User: My target is an NmrA family protein from Actinomycetes: MSAFPKIFVAGATGLLGGQIVKALLDRGAPVRALVRPGADEEKKRSLTALGSDRLELVEGDITDPAERLAEAVGDATTVISAVQGGPDVIVDGQANLLRAAEKAGARRFIPSDFAFDLTKLDDGDNFMIDWRRQAAAARAGSPLDVISVLNGAFYEVMTGFMGLIDWEQGTLSHWGDPDQPLDLTSVADTAAYTAAVALDPAATGTLRFAGEVMSMRQFHDAVQRGSGRTLELRHLGTSDDLRAEIARQAAVAQNPFDYVALQYQWCMVSGKAKFDRLDNERYPDVTPVSMTDFVRATSPAH
The starting design is a 75-residue minibinder: MLEKFKEFQKKLREMRKKNVFKTYSEIEDFADELEKKLKKFLKENEVPEPQARYFAFEFQNLLMKIQIQSLFDEK

In silico complex, binder last:
């Protein structure tokens, strides 16, 4: 097991970030994980429970002065951002982390892009993705080698946050063409791919990974096979109908949360954010779980 | 047990409504508090492993919704 250069991870206590740390340690990499001073002691213990002497926790916040944050980055050559939050974190915080990485002498930066193909979207298509697009624009002049990892939509989002499945009523509801291909990847496999990218000195540019490419019709079938349940597939309208519904809800919404899940679905079912190519074959040892197996592991037994 | 878990989730949503968060760090602290409550719920009710995995998954979905919603609190 050769010595790898040190990897710095911001957002290490988050869902994705914690799994990235684990994936890096599993590959033998030394990891320095940023943990904010007020972070929950149990989350810190979860990281140390990974049981690796290659993991170092450093205290700091992505909003700290860049000079102090650069001290936390230290001798790491690759800086990974897996942060979550609003524009203060996604835009300002990541710009600050990039500055800190530059000051520390790091060479590579993996931003918190982790999405479908945001390079094909326009402002207003999804207000949370707009923040990531703004962050991408802000880093265009950096001397660091920026490697963007795009994973499509998380399996976890498809089976939960997006609100497609009603287990009590036995329905799966969606907009758009049921045969439109969608790029889907579990959080765990996104983390595994990101770790492979971080440890590949030849990796550059935008890398697009999908655990499965499947339509809503195929997703419905996979959910039925994985859960053992029969679900009625309901088609709510076209992608144009969805865009009109988003506009209607936005006109009366008190909180953008009320329609953000629909904006995520629109980006997918319209095909606008579809990957034009996949970079899966770059790391053939990253073997994604199927949606069927994911559902089998996470749904209630029938 | 499912009804107990649904009531638990309802209590978490009620706790969210009582809070207005100014920073993402406050949202993270709240999320940590909720995770501790899940662990307590699973232990106190002796939830068996397959069902505990399902409840943890559903809890993560709820937590994600709470965190995203909280980004838009008035500051």
């Amino acid at each position: 097991m050769s010595a790898f250069p040190k990897i710095f991870v911001a957002g290490a206590t988050g869902l994705l970030g914690g799994q990235i740390v684990k994936a890096l340690l599993d590959r033998g990499a030394p990891v320095r994980a940023l943990v904010r001073p007020g972070a929950d002691e149990e989350k810190k213990r979860s990281l140390t429970a990974l049981g690796s002497d290659r993991l170092e926790l450093v205290e700091g916040d992505i909003t700290d002065p860049a000079e102090r944050l650069a001290e936390a980055v230290g001798d790491a050559t690759t800086v990974i951002s897996a942060v979550q939050g609003g524009p203060d974190v996604i835009v300002d915080g990541q710009a600050n982390l990039l500055r800190a990485a530059e000051k520390a002498g790091a060479r590579r930066f993996i931003p918190s892009d982790f999405a479908f193909d945001l390079t094909k979207l326009d402002d207003g298509d999804n207000f949370m993705i707009d923040w990531r697009r703004q962050a991408a624009a802000a880093r265009a002049g950096s001397p660091l080698d920026v490697i963007s990892v795009l994973n499509g939509a998380f399996y976890e989002v498809m089976t939960g946050f997006m609100g497609l499945i009603d287990w009590e009523q036995g329905t799966l509801s969606h907009w758009g063409d049921p045969d439109q291909p969608l790029d889907l990847t579990s959080v765990a496999d996104t983390a595994a791919y990101t770790a492979a990218v971080a440890l590949d000195p030849a990796a550059t540019g935008t890398l697009r990974f999908a655990g499965e490419v499947m339509s809503m019709r195929q997703f419905h079938d996979a959910v039925q096979r994985g859960s053992g349940r029969t679900l009625e597939l309901r088609h709510l309208g076209t992608s144009d109908d969805l865009r009109a519904e988003i506009a209607r809800q936005a006109a009366v919404a008190q909180n953008p949360f009320d329609y953000v899940a629909l904006q995520y679905q629109w980006c997918m079912v319209s095909g606008k954010a579809k990957f034009d190519r996949l970079d899966n074959e770059r790391y053939p040892d990253v073997t994604p779980v199927s949606m069927t197996d994911f559902v089998r592991a996470t749904s209630p037994a029938h | 047990m499912l009804e107990k878990f649904k009531e638990f989730q309802k209590k978490l949503r009620e706790m969210r409504k009582k809070n207005v968060f100014k920073t993402y760090s406050e949202i993270e602290d709240f999320a940590d508090e909720l995770e501790k409550k899940l662990k307590k719920f699973l232990k106190e009710n002796e939830v068996p492993e397959p069902q505990a995995r399902y409840f943890a998954f559903e809890f993560q979905n709820l937590l994600m919704k709470i965190q995203i919603q909280s980004l838009f609190d008035e500051k």
How does it sit on the target?

Advisor: Mostly through two helices. On binder helix 2, Glu28 and Asp29 form salt bridges with target Arg36, while Asp32, Lys36 and Lys39 pair with target Lys43, Asp40 and Glu42. Helix 3 mainly supplies packing, from Tyr54 against target Pro300 to Phe72 against target Trp131. All structures and outcomes here are computed rather than measured.

User: Does the F57H variant still hold onto the target as well as before?

Advisor: Yes, it is predicted to hold even better. Binder Phe57, on helix 3, rests against target Thr159, Phe294 and Thr298. Histidine keeps these contacts and adds a hydrogen bond to Thr159, so a polar ring seems to suit this partly polar patch. Binder Met64 also gains contact with target Val157. F57H enters the working design.

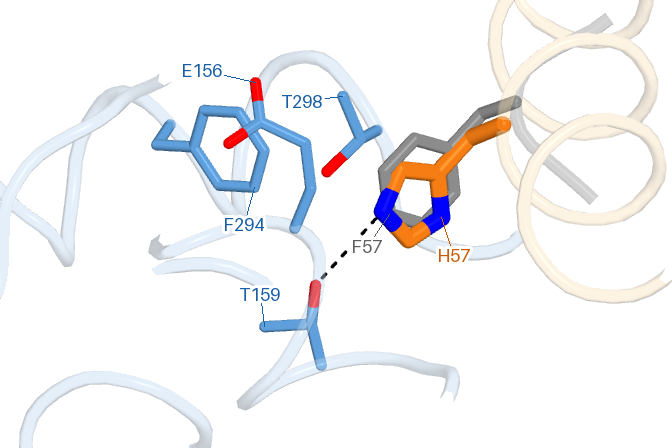
F57H beside target Thr159, Phe294 and Thr298, with the old side chain gray, the new one orange and target residues blue. Here and below, any dashes link polar atoms that lie close in one sampled model; only those that persist from model to model count as bonds in the text.

User: Does L71F compromise recognition of the target?

Advisor: Yes, predicted recognition suffers badly. Binder Leu71, late in helix 3, fits against target Gly85, Gly86 and Trp131. Phenylalanine may be too bulky there, but the variant cannot be placed reliably, so its contacts are unknown. Leu71 stays.

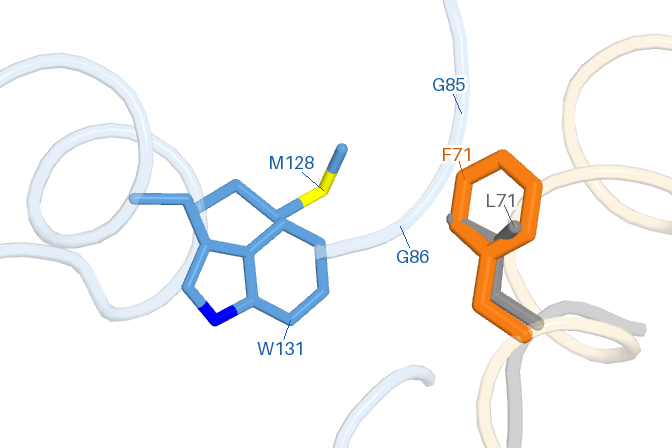
L71F with target Gly85, Gly86, Met128 and Trp131.

User: Does E28S weaken or strengthen binding?

Advisor: It weakens predicted binding. Binder Glu28 lies along target Arg36 and pairs with its charge. The shorter serine offers only a hydrogen bond, and the lost packing may contribute to the decline. Glu28 remains.

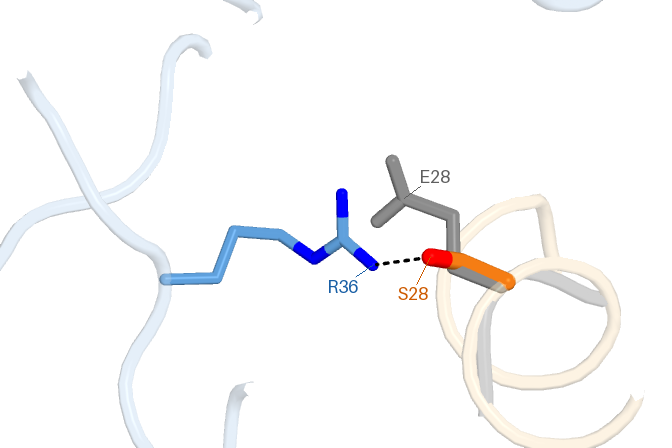
E28S next to target Arg36.

User: Is N61Y bad news for binding?

Advisor: Yes, very bad news in the prediction. Binder Asn61, midway along helix 3, sits against target Gly160. Tyrosine also reaches target Phe161, but binder Met64 loses touch with target Val157. Glycine lets a helix approach closely, and a large ring plausibly disturbs that fit. The edit is dropped.

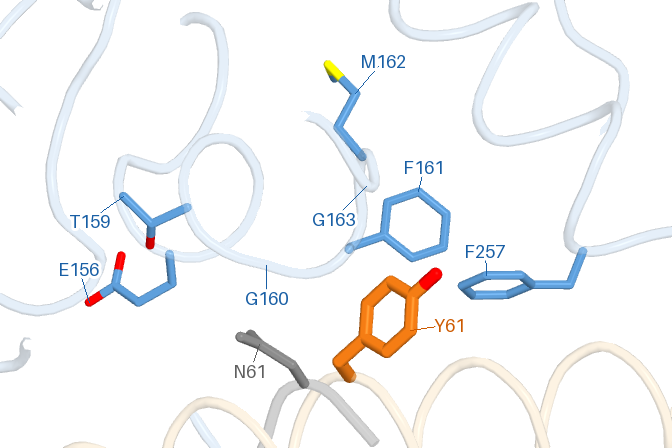
N61Y among target residues including Thr159, Gly160 and Phe161.

User: Describe how the F72V variant binds compared with the working design.

Advisor: It is expected to bind more weakly. Binder Phe72, near the end of helix 3, contacts target Phe127, Trp131, Asn255 and Pro256. Valine trades Trp131 for target Phe257, and binder Asp73 gains a hydrogen bond to Asn255. These gains apparently cannot replace the ring's packing, so Phe72 is kept.

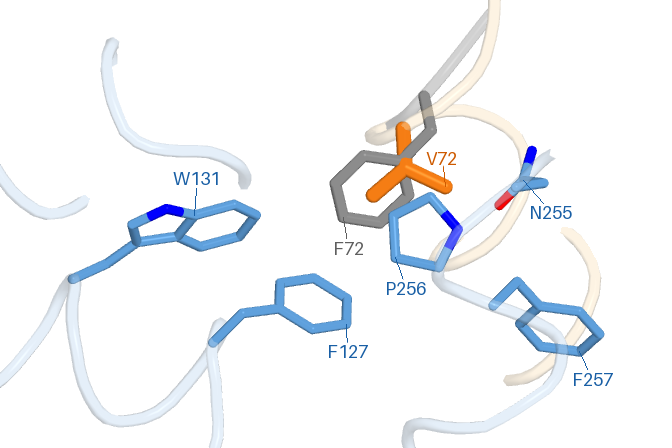
F72V with target Phe127, Trp131, Asn255, Pro256 and Phe257.

User: Does the Y54L variant hold on as well as the working design?

Advisor: No, its predicted hold is far poorer. Binder Tyr54, early in helix 3, lies across target Thr298, Ser299 and Pro300. With leucine, no dependable arrangement of the complex emerges. This stretch may need a broad aromatic face, and tyrosine stays.

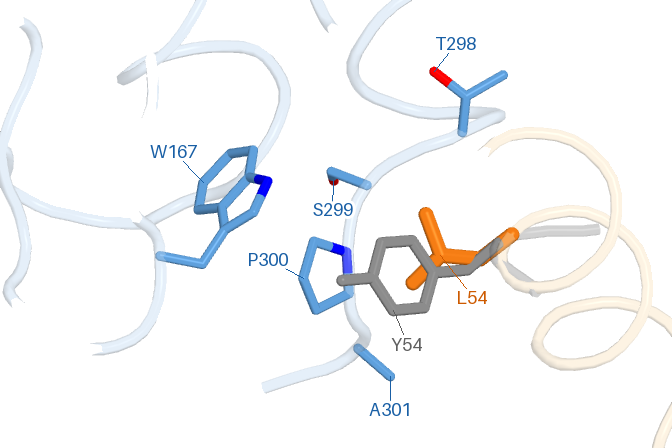
Y54L laid onto the working design's pose, near target Thr298, Ser299 and Pro300.

User: Does F72I compromise recognition?

Advisor: Yes, severely, as modelled. The binder's placement becomes uncertain, leaving nothing to compare with Phe72's contacts around target Trp131. Alongside valine, this suggests that branched aliphatic side chains replace the ring poorly, though it does not explain why isoleucine fares worse. Phe72 remains.

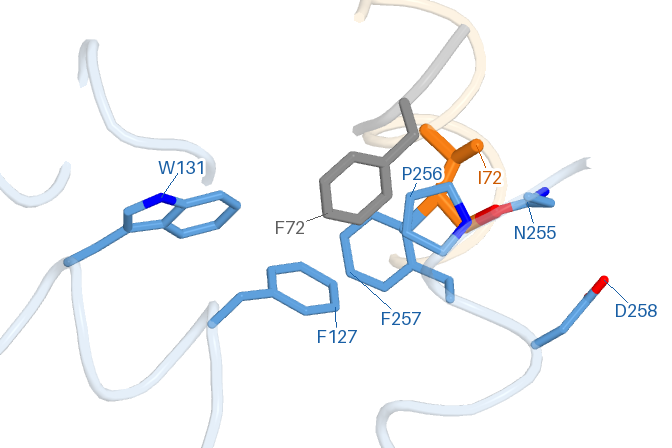
F72I near target Phe127, Trp131, Asn255 and Pro256.

User: Does E28Q weaken or strengthen binding?

Advisor: It greatly weakens predicted binding. Glutamine has roughly glutamate's shape but lacks the charge that pairs with target Arg36. The variant has no trustworthy bound structure, however, so the drop cannot be pinned on charge. The edit is set aside.

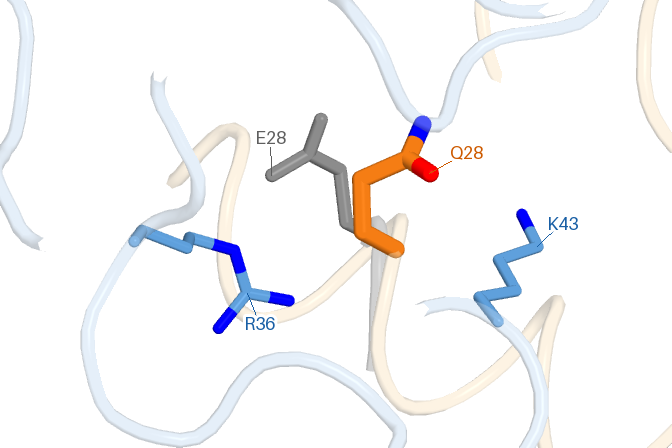
E28Q laid onto the working design's pose, beside target Arg36 and Lys43.

User: Is L71A bad news for binding?

Advisor: Yes, computed binding falls sharply. Alanine removes most of the side chain that meets target Gly85, Gly86 and Trp131, and how the variant docks is unclear. Since both a larger and a smaller residue fare badly, the site probably favors leucine's size and shape. Leu71 is retained.

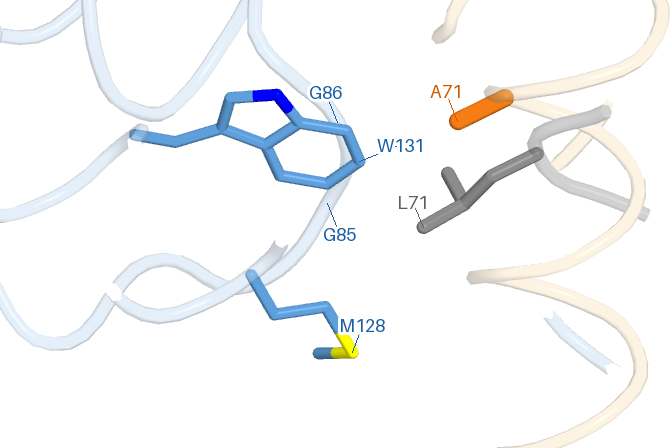
L71A with target Gly85, Gly86, Met128 and Trp131.

User: How does the Q69E variant bind compared with the working design?

Advisor: It is predicted to bind more tightly. Binder Gln69, on helix 3, leans on target Phe257, and glutamate does the same. No salt bridge appears, so the contacts do not explain the gain. Q69E joins F57H in the working design.

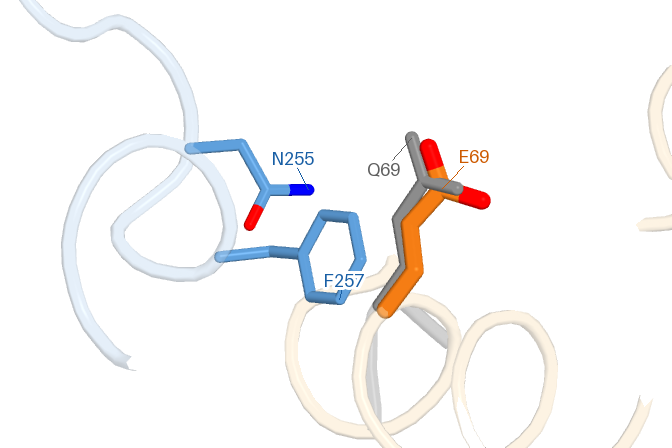
Q69E beside target Asn255 and Phe257.

User: Does the R53F variant still hold on as well?

Advisor: No, its modelled hold is weaker. Binder Arg53, early in helix 3, donates a hydrogen bond to the backbone of target Ala297. Phenylalanine cannot do so and only grazes that residue, apparently giving up a polar anchor for little packing. Arg53 stays.

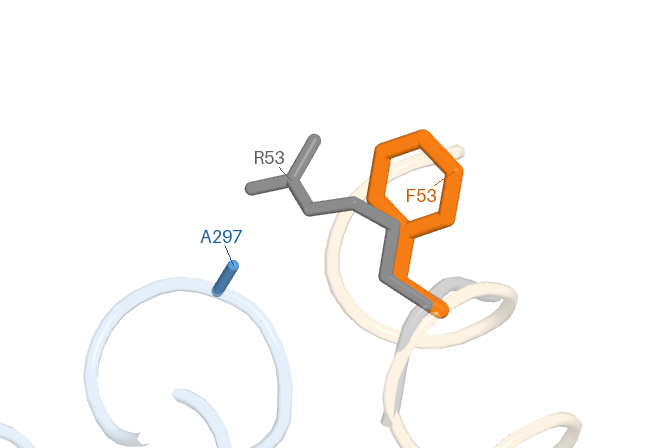
R53F next to target Ala297.

User: Does E69F compromise recognition?

Advisor: Yes, predicted recognition declines. Phenylalanine keeps binder Glu69's contact with target Phe257, and adds packing and a backbone hydrogen bond with target Asn255. Those extra contacts leave the decline unexplained. Glu69 is kept.

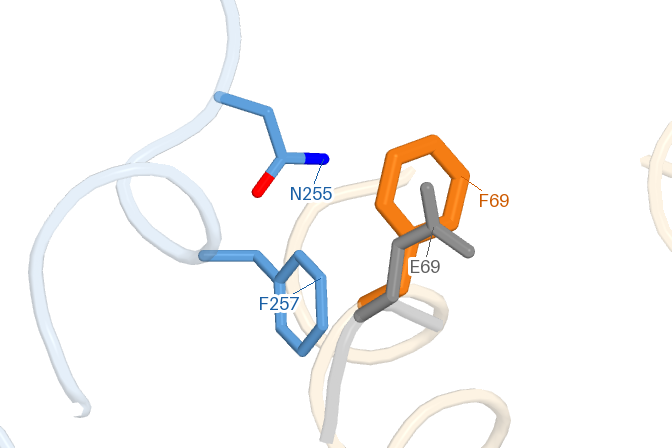
E69F with target Asn255 and Phe257.

User: Does E28A weaken or strengthen binding?

Advisor: Neither; predicted binding is about steady. Alanine loses the salt bridge but still touches target Arg36. Binder Tyr24 loses contact with target Gln84 and Gly85, while binder Asp32 is no longer close to the like-charged target Asp40, so losses and relief may balance. The salt bridge looks dispensable here, but with no gain, Glu28 stays.

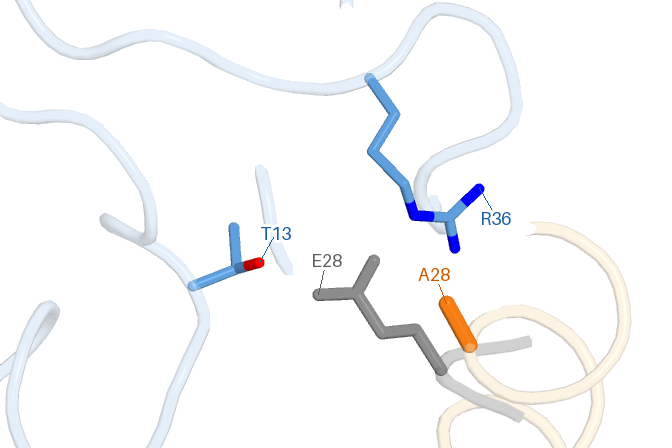
E28A near target Thr13 and Arg36.

User: Is E28Y bad news for binding?

Advisor: No, the prediction is about level. Tyrosine gives up the salt bridge but packs against target Arg36 and hydrogen-bonds to the backbone of target Gln84. Binder Asp32 again separates from target Asp40. Both tolerated replacements preserve packing on Arg36, which may matter more than charge, although glutamine's result remains unexplained. Glu28 is retained.

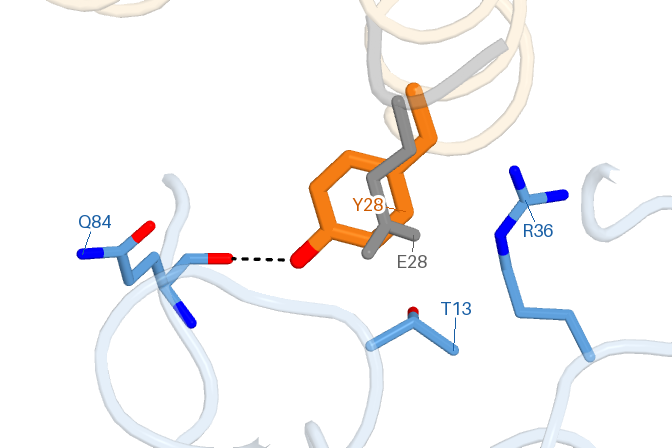
E28Y with target Thr13, Arg36 and Gln84.

User: Describe how the E69D variant binds compared with the working design.

Advisor: It is expected to bind about equally well. Aspartate keeps the negative charge and the contact with target Phe257, adding a hydrogen bond to target Asn255. Binder Asp32 also parts from target Asp40. Both acids outdo glutamine and phenylalanine, suggesting that negative charge helps, though no partner is evident. Glu69 remains.

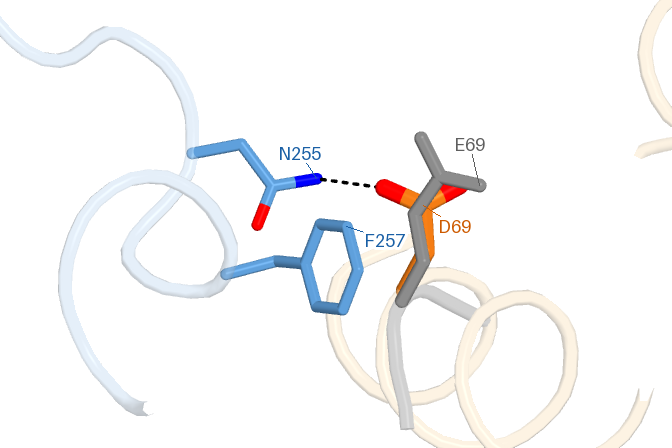
E69D beside target Asn255 and Phe257.

User: Does the N61A variant still hold onto the target as well as before?

Advisor: Yes, and better, by prediction. In the working design, binder Asn61 touches target Gly160 and hydrogen-bonds to the backbone of target Phe161. Alanine keeps only the Gly160 contact. Elsewhere, binder Asp32 moves clear of target Asp40, and binder Lys39 stops packing against target Glu42. Given tyrosine's result, a small, helix-favoring residue probably fits this close approach better. N61A is carried forward.

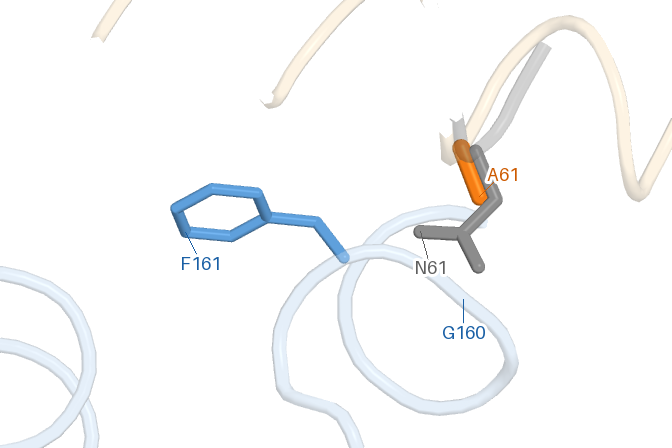
N61A with target Gly160 and Phe161.

User: Which design is best overall?

Advisor: The one carrying F57H+N61A+Q69E, which ranks far above the start and has a confidently predicted interface.
Its sequence is: MLEKFKEFQKKLREMRKKNVFKTYSEIEDFADELEKKLKKFLKENEVPEPQARYFAHEFQALLMKIQIESLFDEK

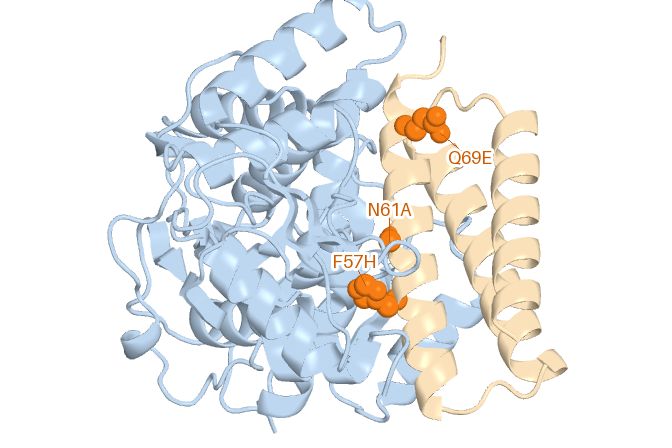
The whole final complex, with the target pale blue, the binder pale orange and the side chains of F57H+N61A+Q69E as orange spheres.

User: What does this target want from a binder?

Advisor: The predictions favor a closely fitted helix 3. That means aromatic rings at binder positions 54 and 72, leucine at 71, and arginine at 53 to reach the target backbone. Position 57 benefits from a ring that can hydrogen-bond to target Thr159, position 61 from a small side chain against target Gly160, and position 69 from an acid. Binder Met64, Lys65 and Ile68 cover target Phe161, though no variant tests them.

On helix 2, binder Asp29, Asp32, Glu35 and Lys36, also untested, complement the charges of target Arg36, Lys43 and Asp40. Binder position 28 accepts glutamate, alanine or tyrosine, each packed against Arg36.

The predictions disfavor serine or glutamine at binder position 28, phenylalanine at 53 or 69, a bulky ring at 61, resizing Leu71, and swapping the rings at 54 or 72 for branched aliphatic side chains.